The target is a DUF7673 domain-containing protein from Pseudomonadota.

Target sequence: MRHSFPPPQDAPVVAENSSQTPFTQRLLEIRKRQASRPAIEAAGRQALHRLFTVAQGDTGQSRRVAAFLLGCYNGDRFPFDLTDFRSLDFELFDDCMAVLAMDAQPRQEVHLYFENGGQRFEEMAKRHAIPDIWRMNQELRQLKGE

Starting minibinder: GKEEKEKLEKRQKKELDKAEKALEKMKKKLYKYGKKMQKKFAKDLKLAEKAPDPDKEKKTAMYQVQQEMQDYIAALAEEKLKELAQ

Predicted complex (target, then binder):
């Protein structure tokens, strides 16, 4: 009964149009990624403001969120321990991921989304006693170099 | 049959040739634009070193070049998608 089937050369070769080439697939990927940027940026801005509000509190969650935001602000001065993500509430973690997705292609520094953002981020570091590691290391080098 | 197979293979080769030509044109445009953006970035970095806050101005120049490159690549990809759909 199956002697009428042609060799299988027909099926995969017949299904083609220009959208199936590897080059066309790469172009569609580029279109998709660029089309998603406005939504990623909008979600990231909203997440950034929610996280900043949480960081003004005085809980352990507040301090971990502040440390994350300061890491985005200046990683040399305020390195962030990635294992601290394990301790965040799920919604806070999701907000951190939204900020990172936005900040992967930044339009401006994260503190510039806030009025007086530089001052407010520096005050946040002081309030939570999050040390400026770059300055501490510089002070140690001066003591040893002298 | 043999005629149907030959028709399909000819169509696929034509589509592959069309895609290869579009890719080569895109490569040439990206190369030229990249050279232009390299010159712009180098000039902006030189000006940034003279600014009151050089680190801030260097970051601004970097963000601008990255955004312009991404916008150009997306526009070029859209152009080639329209070309290949014809």
């Amino acid at each position: 009964m199956r002697h009428s089937f042609p060799p299988p050369q027909d099926a995969p070769v017949v299904a083609e149009n220009s959208s199936q080439t590897p080059f066309t697939q790469r172009l569609l990927e580029i279109r998709k990624r660029q089309a998603s940027r406005p939504a990623i940026e909008a979600a990231g801005r909203q997440a950034l403001h929610r996280l900043f509000t949480v960081a003004q509190g005085d809980t352990g969650q507040s301090r971990r969120v502040a440390a994350f935001l300061l890491g985005c602000y200046n990683g040399d001065r305020f390195p962030f321990d990635l294992t601290d993500f394990r301790s965040l509430d799920f919604e806070l973690f999701d907000d951190c991921m939204a900020v990172l997705a936005m900040d992967a292609q930044p339009r401006q520094e994260v503190h510039l989304y806030f009025e007086n953002g530089g001052q407010r981020f520096e005050e946040m570091a002081k309030r939570h006693a999050i040390p400026d590691i770059w300055r501490m290391n510089q002070e140690l080098r001066q003591l040893k170099g002298e | 049959g043999k005629e149907e197979k030959e028709k399909l293979e000819k169509r696929q080769k034509k589509e592959l040739d069309k895609a290869e030509k579009a890719l080569e044109k895109m490569k040439k445009k990206l190369y030229k634009y990249g050279k232009k953006m390299q010159k712009k970035f180098a000039k902006d970095l030189k000006l940034a070193e003279k600014a009151p806050d050089p680190d801030k101005e260097k970051k601004t120049a970097m963000y601008q070049v990255q955004q312009e490159m991404q916008d150009y690549i997306a526009a070029l990809a859209e152009e080639k998608l329209k070309e290949l759909a014809q």

All structures here are computed, so every effect on binding is a prediction rather than a measurement.

Problem: Report the expected binding of Leu8Ile/Gln12Met/Leu81Arg relative to the starting design.

Solution: Likely much impaired, with no reliable docking. Positions 8 and 12 in helix 1 start without stable contacts, but helix 3's Leu81 rests against target Leu27, Leu28 and Arg31. Arginine may be ill-suited to this greasy, positively flanked patch. The starting design remains the incumbent.

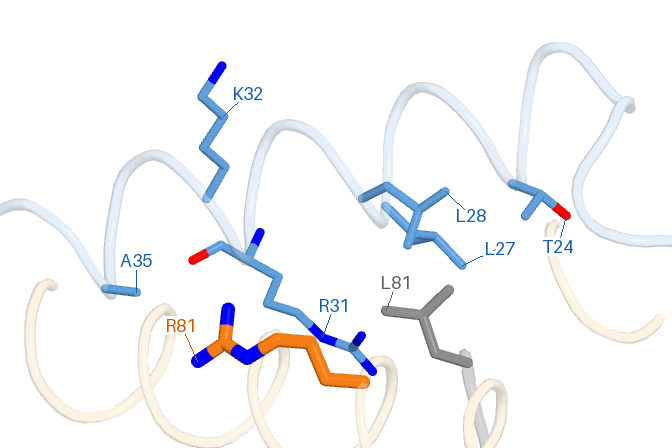
Leu81Arg on the earlier pose near target Leu27, Leu28 and Arg31, with the old side chain gray, the new orange and target residues blue. Throughout, dashed lines are the polar contacts of just the one model drawn; only those that persist from model to model count as bonds in the text.

Problem: What does Gln38Asn/Asp53Glu/Gln67Phe do to affinity?

Solution: It is predicted to reduce it sharply, leaving the pose uncertain. Gln38 in helix 1 and Asp53 in a loop have no lasting contacts, and Gln67 in helix 3 only grazes target Arg107. These contacts do not explain the loss.

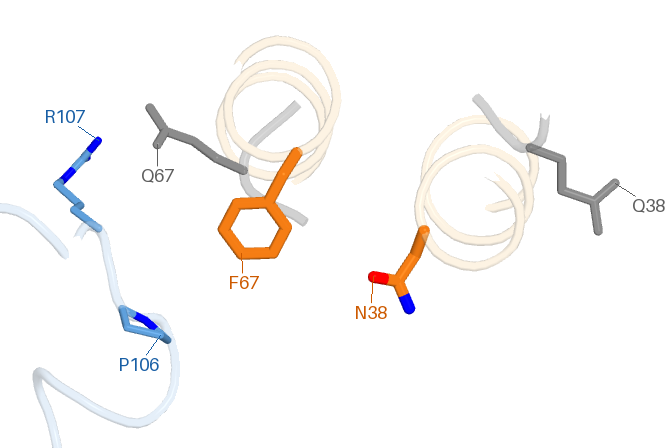
Gln67Phe and Gln38Asn on the earlier pose, with target Pro106 and Arg107.

Problem: How does Lys59Ile/Tyr63Leu/Ile73Arg change affinity?

Solution: It probably lowers it greatly, and no dependable pose emerges. In helix 3, Lys59 forms a salt bridge with target Glu109, Tyr63 hydrogen-bonds to it while covering target Pro106 and Gln108, and Ile73 meets target Ile30. The swaps remove polar partners and put charge at a hydrophobic contact, any of which could hurt.

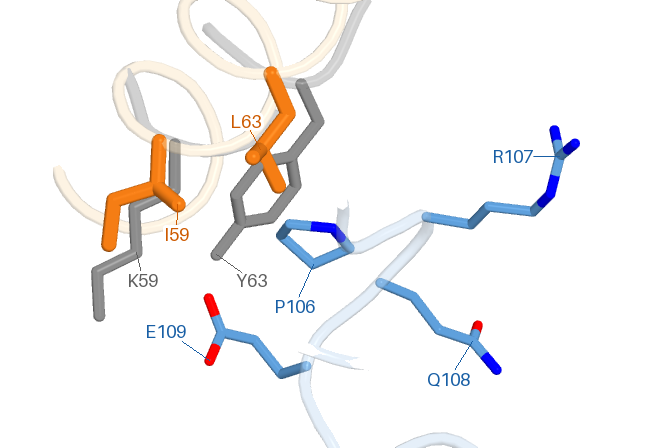
Tyr63Leu and Lys59Ile on the earlier pose, beside target Pro106 through Glu109.

Problem: Is Lys13Glu expected to increase affinity?

Solution: No; a decrease is expected. Neither side chain at this helix 1 position holds onto the target, so contacts offer no explanation.

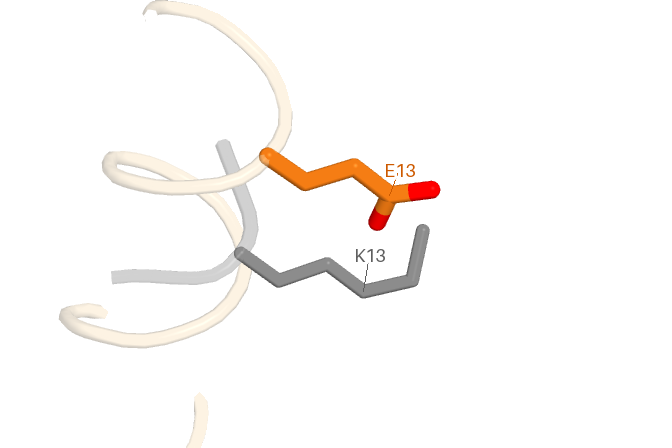
Lys13Glu, with no target residue close enough to draw.

Problem: Where does Leu8Phe/Ala22Lys/Leu81Ala stand against the incumbent?

Solution: Far behind in predicted binding, without a credible pose. Leu8 is off the interface, and helix 1's Ala22 just brushes target Phe23. Shrinking Leu81 plausibly sacrifices coverage of target Leu27 and Leu28, though the other swaps may contribute.

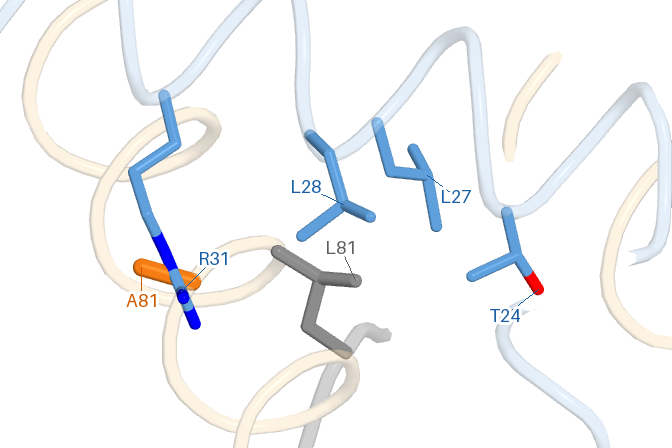
Leu81Ala on the earlier pose, near target Leu27, Leu28 and Arg31.

Problem: Report the expected binding of Gln12Phe/Val65Thr/Lys80Phe.

Solution: Likely far weaker, with unresolved placement. Gln12 and helix 3's Val65 make no persistent contact, and Lys80, also in helix 3, skims target Leu27. No clear cause emerges.

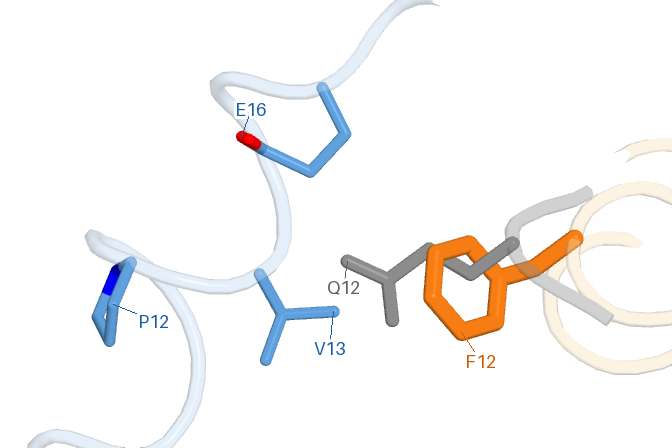
Gln12Phe on the earlier pose, near target Pro12, Val13 and Glu16.

Problem: What does Gln38Asn/Lys56Asp/Gln67Phe do to affinity?

Solution: It raises predicted affinity, making this variant the incumbent. Where helix 3's Lys56 had no regular partner, aspartate hydrogen-bonds to target His111 and touches Leu112. Phe67 spreads its ring over target Gln105, Pro106 and Arg107, which glutamine hardly reached. Asn38 stays unengaged, while binder Asp71 gains a hydrogen bond to target Gln34. Gln38Asn/Gln67Phe fared badly alongside Asp53Glu, so either Asp56 helps, Glu53 hurts, or both.

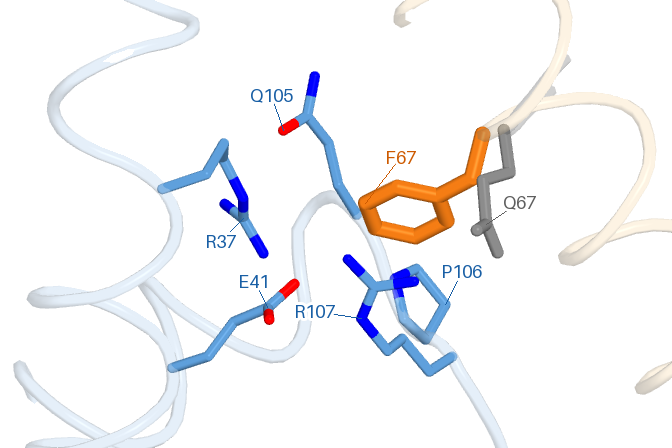
Gln67Phe beside target Arg37, Glu41, Gln105, Pro106 and Arg107.

Problem: How does Gln12Asn/Phe67Val/Ala77Phe change affinity?

Solution: It probably lowers it steeply, and the docking becomes unreliable. Gln12 has no steady partner to lose, but valine has little of Phe67's reach across the target loop. Helix 3's Ala77 nestles against target Leu27 and Ile30, where a ring may not fit.

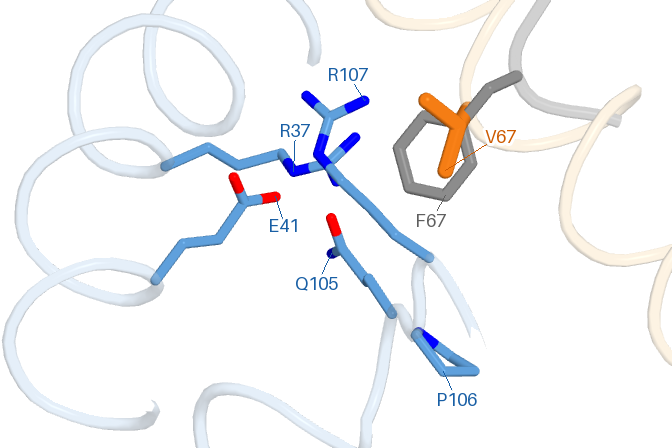
Phe67Val beside target Gln105, Pro106 and Arg107.

Problem: Is Ala19Leu/Phe67Gln/Gln70Thr expected to increase affinity?

Solution: No; a large decrease is expected. Position 19 in helix 1 trades target Phe23 for Thr21, and position 70 in helix 3 stays at the fringe of target Gln34 and Gln105. Gln67 keeps target Arg107 but loses Gln105 and Pro106, suggesting that the ring's broad face matters, although that swap is not isolated.

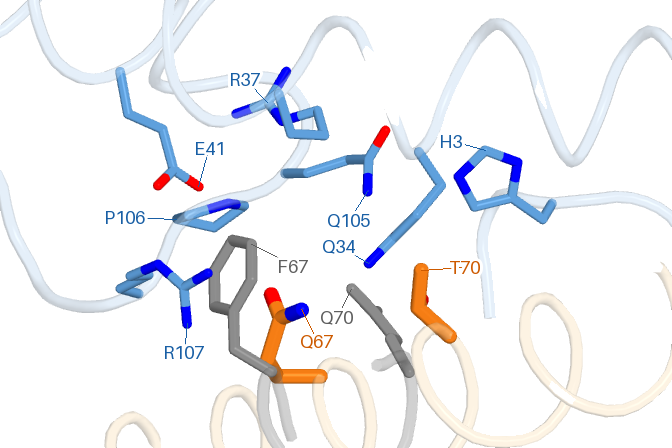
Phe67Gln and Gln70Thr near target Gln34, Arg37, Gln105, Pro106 and Arg107.

Problem: Where does Tyr63Gln/Glu78Trp/Leu81Phe stand against the incumbent?

Solution: Far behind, by prediction, with no trustworthy pose. The variant gives up Tyr63's ring, which lines target Pro106 through Gln108 and hydrogen-bonds to Glu109. It also removes the salt bridge from helix 3's Glu78 to target Arg31 and may crowd Leu81's site. Any of these could be responsible.

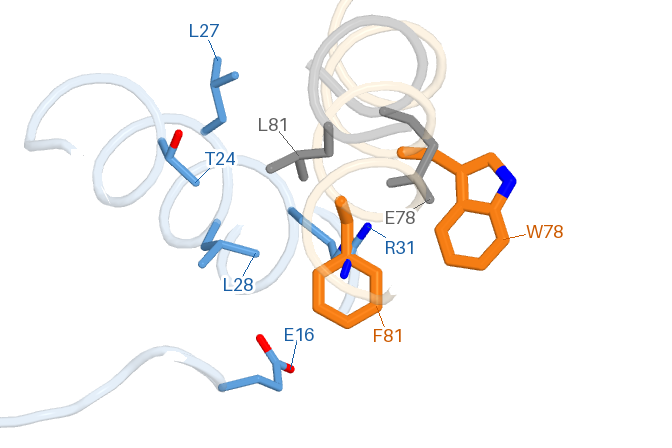
Leu81Phe and Glu78Trp on the earlier pose, near target Leu27, Leu28 and Arg31.

Problem: Report the expected binding of Leu45Pro.

Solution: Likely improved, and this variant becomes the incumbent. Leu45 in helix 2 lacks a stable contact, whereas proline meets target Arg135, and the pose shifts. Binder Ala19, Leu23 and Met26 leave target Phe23, Glu9 and Gln12 take over there, and Glu9 hydrogen-bonds to target Thr21. Proline restricts the backbone, so the benefit may come from reseating the binder.

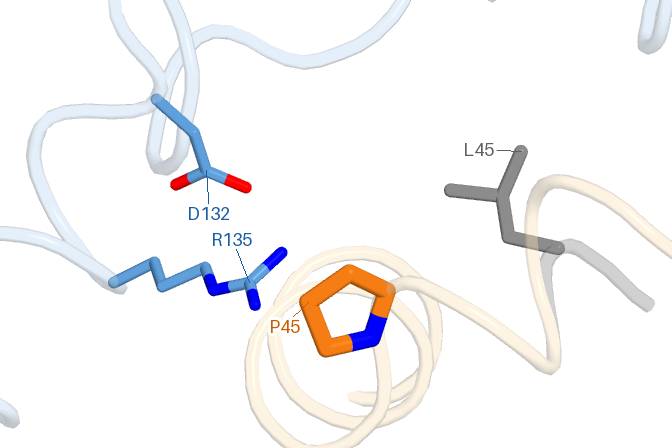
Leu45Pro near target Asp132 and Arg135, with the old binder laid onto the new pose.

Problem: What does Lys43Glu/Lys59Glu/Glu78Tyr do to affinity?

Solution: It is predicted to reduce it severely, and no convincing pose remains. Helix 1's Lys43 lies against target Trp134, while Lys59 and Glu78 pair with target Glu109 and Arg31. Removing those salt bridges and facing Glu109 with another acid are plausible causes.

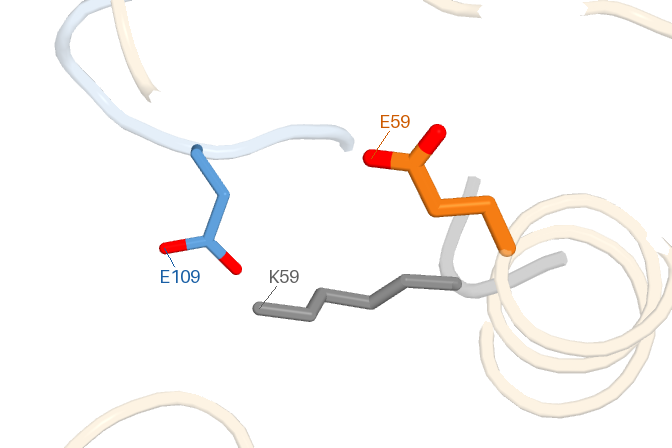
Lys59Glu on the earlier pose, beside target Glu109.

Problem: How does Phe67Tyr change affinity?

Solution: It probably leaves it unchanged, so Phe67 stays. Tyrosine retains target Gln105 and Arg107, loses Pro106, and reaches Glu41 with a hydrogen bond. The gain may offset the loss, and either ring appears acceptable.

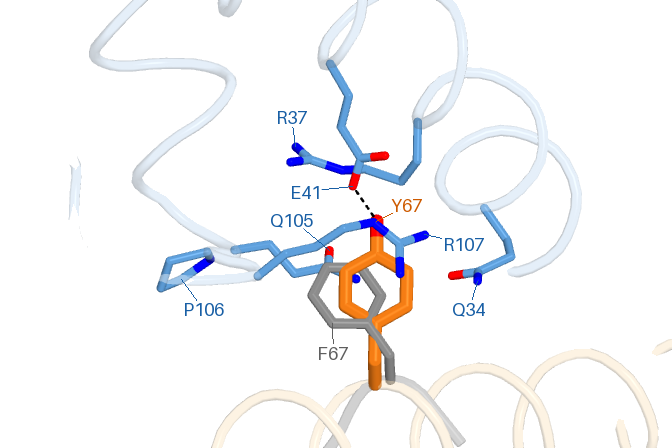
Phe67Tyr near target Glu41, Gln105, Pro106 and Arg107.

Problem: Is Lys13Glu/Ala61Lys/Lys80Phe expected to increase affinity?

Solution: Yes, an increase is expected, giving a new incumbent. In the shifted pose, Lys13 touches target Phe23 but sits near the like-charged Arg26. Glutamate keeps the contact and turns repulsion into a salt bridge, an opportunity it lacked when tried alone in the original pose. Phe80 replaces lysine against target Leu27, a more hydrophobic match, and position 61 in helix 3 stays off the interface. Credit cannot be assigned to one swap.

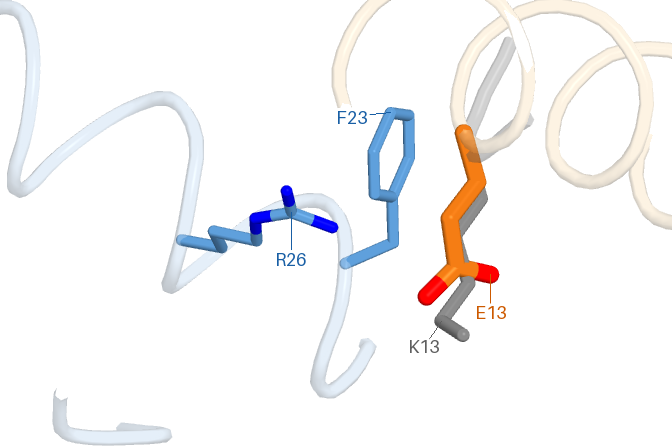
Lys13Glu beside target Phe23 and Arg26.

Problem: Where does Gln12Leu stand against the incumbent?

Solution: Level in predicted binding, so Gln12 stays. Both side chains lean on target Phe23, and extra hydrophobicity apparently adds little here.

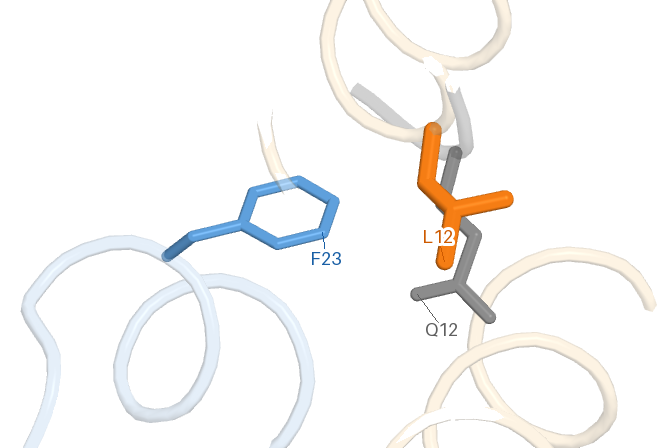
Gln12Leu beside target Phe23.

Problem: Report the expected binding of Lys25Gln/Ala74Asp/Ala85Ser.

Solution: Likely comparable, and the incumbent holds. Positions 25 in helix 1 and 85 in helix 3 remain unengaged. Asp74 in helix 3 keeps alanine's contact with target Gln34 and adds a salt bridge to Arg37. Binder Asn38 gains a hydrogen bond to target Asp76, and Lys39 meets target Trp134. However, Asp71 loses its bond to target Gln34 and Ala77 leaves target Leu27, perhaps cancelling the gains.

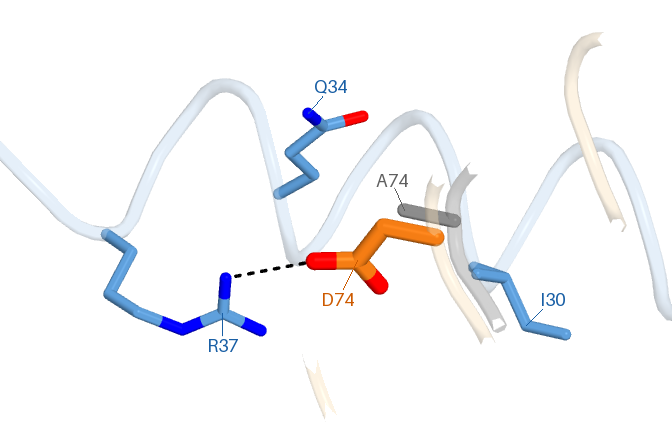
Ala74Asp near target Ile30, Gln34 and Arg37.

Problem: What does Lys25Gln/Pro52Gln/Ala74Asp do to affinity?

Solution: Predicted affinity stays about the same, and the swaps are not kept. Position 25 and loop position 52 have no steady contacts before or after. Asp74 again pairs with target Arg37, but binder Phe67 loses contact with that arginine and Asp71 again releases target Gln34. The new bridge seems to displace existing interactions.

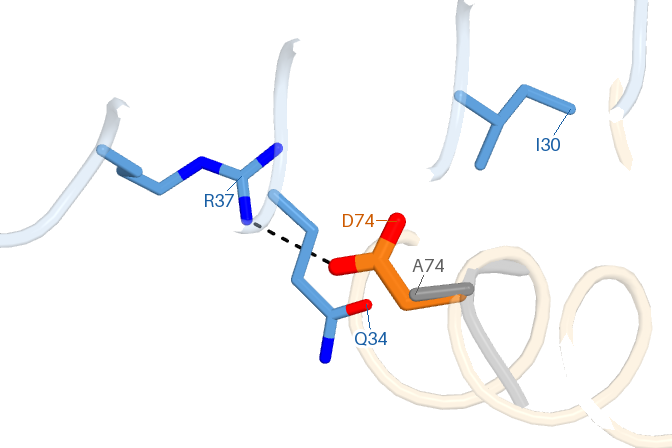
Ala74Asp with target Ile30, Gln34 and Arg37.

The best design carries Lys13Glu/Gln38Asn/Leu45Pro/Lys56Asp/Ala61Lys/Gln67Phe/Lys80Phe. It has a confidently modelled interface and is predicted to bind far better than the start.

Final sequence: GKEEKEKLEKRQEKELDKAEKALEKMKKKLYKYGKKMNKKFAKDPKLAEKAPDPDDEKKTKMYQVQFEMQDYIAALAEEFLKELAQ

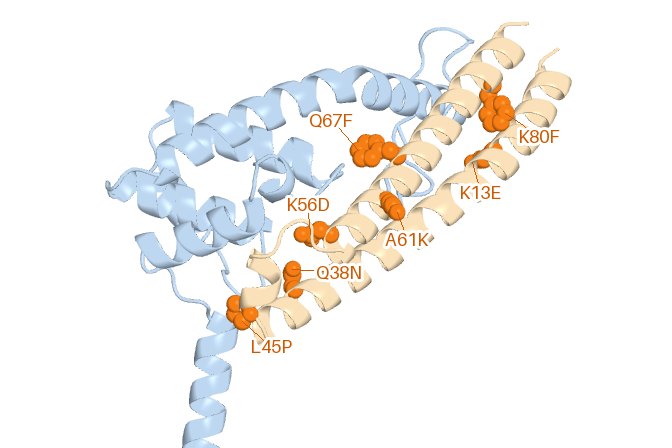
The final complex, with the target pale blue, the binder pale orange and side chains changed from the start as orange spheres.

The predictions favor hydrophobic cover for target Phe23, Leu27, Leu28 and Ile30, supplied by binder Leu16, Ile73, Ala77, Phe80, Leu81 and Leu84. Along the target loop from Gln105 to Glu109, they favor aromatic rings: tyrosine at binder position 63 and phenylalanine or tyrosine at 67. Proline at 45 is the only swap predicted to help on its own, possibly by changing the pose.

Around these patches, the predictions favor complementary polar groups. Binder Glu13, Asp17 and Glu20 face target Arg26, Glu78 faces Arg31, and Asp71 faces Gln34 and Arg37. Binder Lys59 pairs with target Glu109, and Asp56 with His111. At the binder's middle, Lys35 and Glu49 pair with target Asp76 and Lys126, while Ala42 and Lys43 rest on target Trp134.

The predictions argue against replacing Leu81, removing the rings at 63 or 67, enlarging Ala77, or dropping the charges at 59 and 78, though each warning rests on combined swaps. They also suggest judging a charge by its pose: Glu13 looks useful only once target Arg26 is within reach, and a new salt bridge may add nothing if neighboring contacts are lost.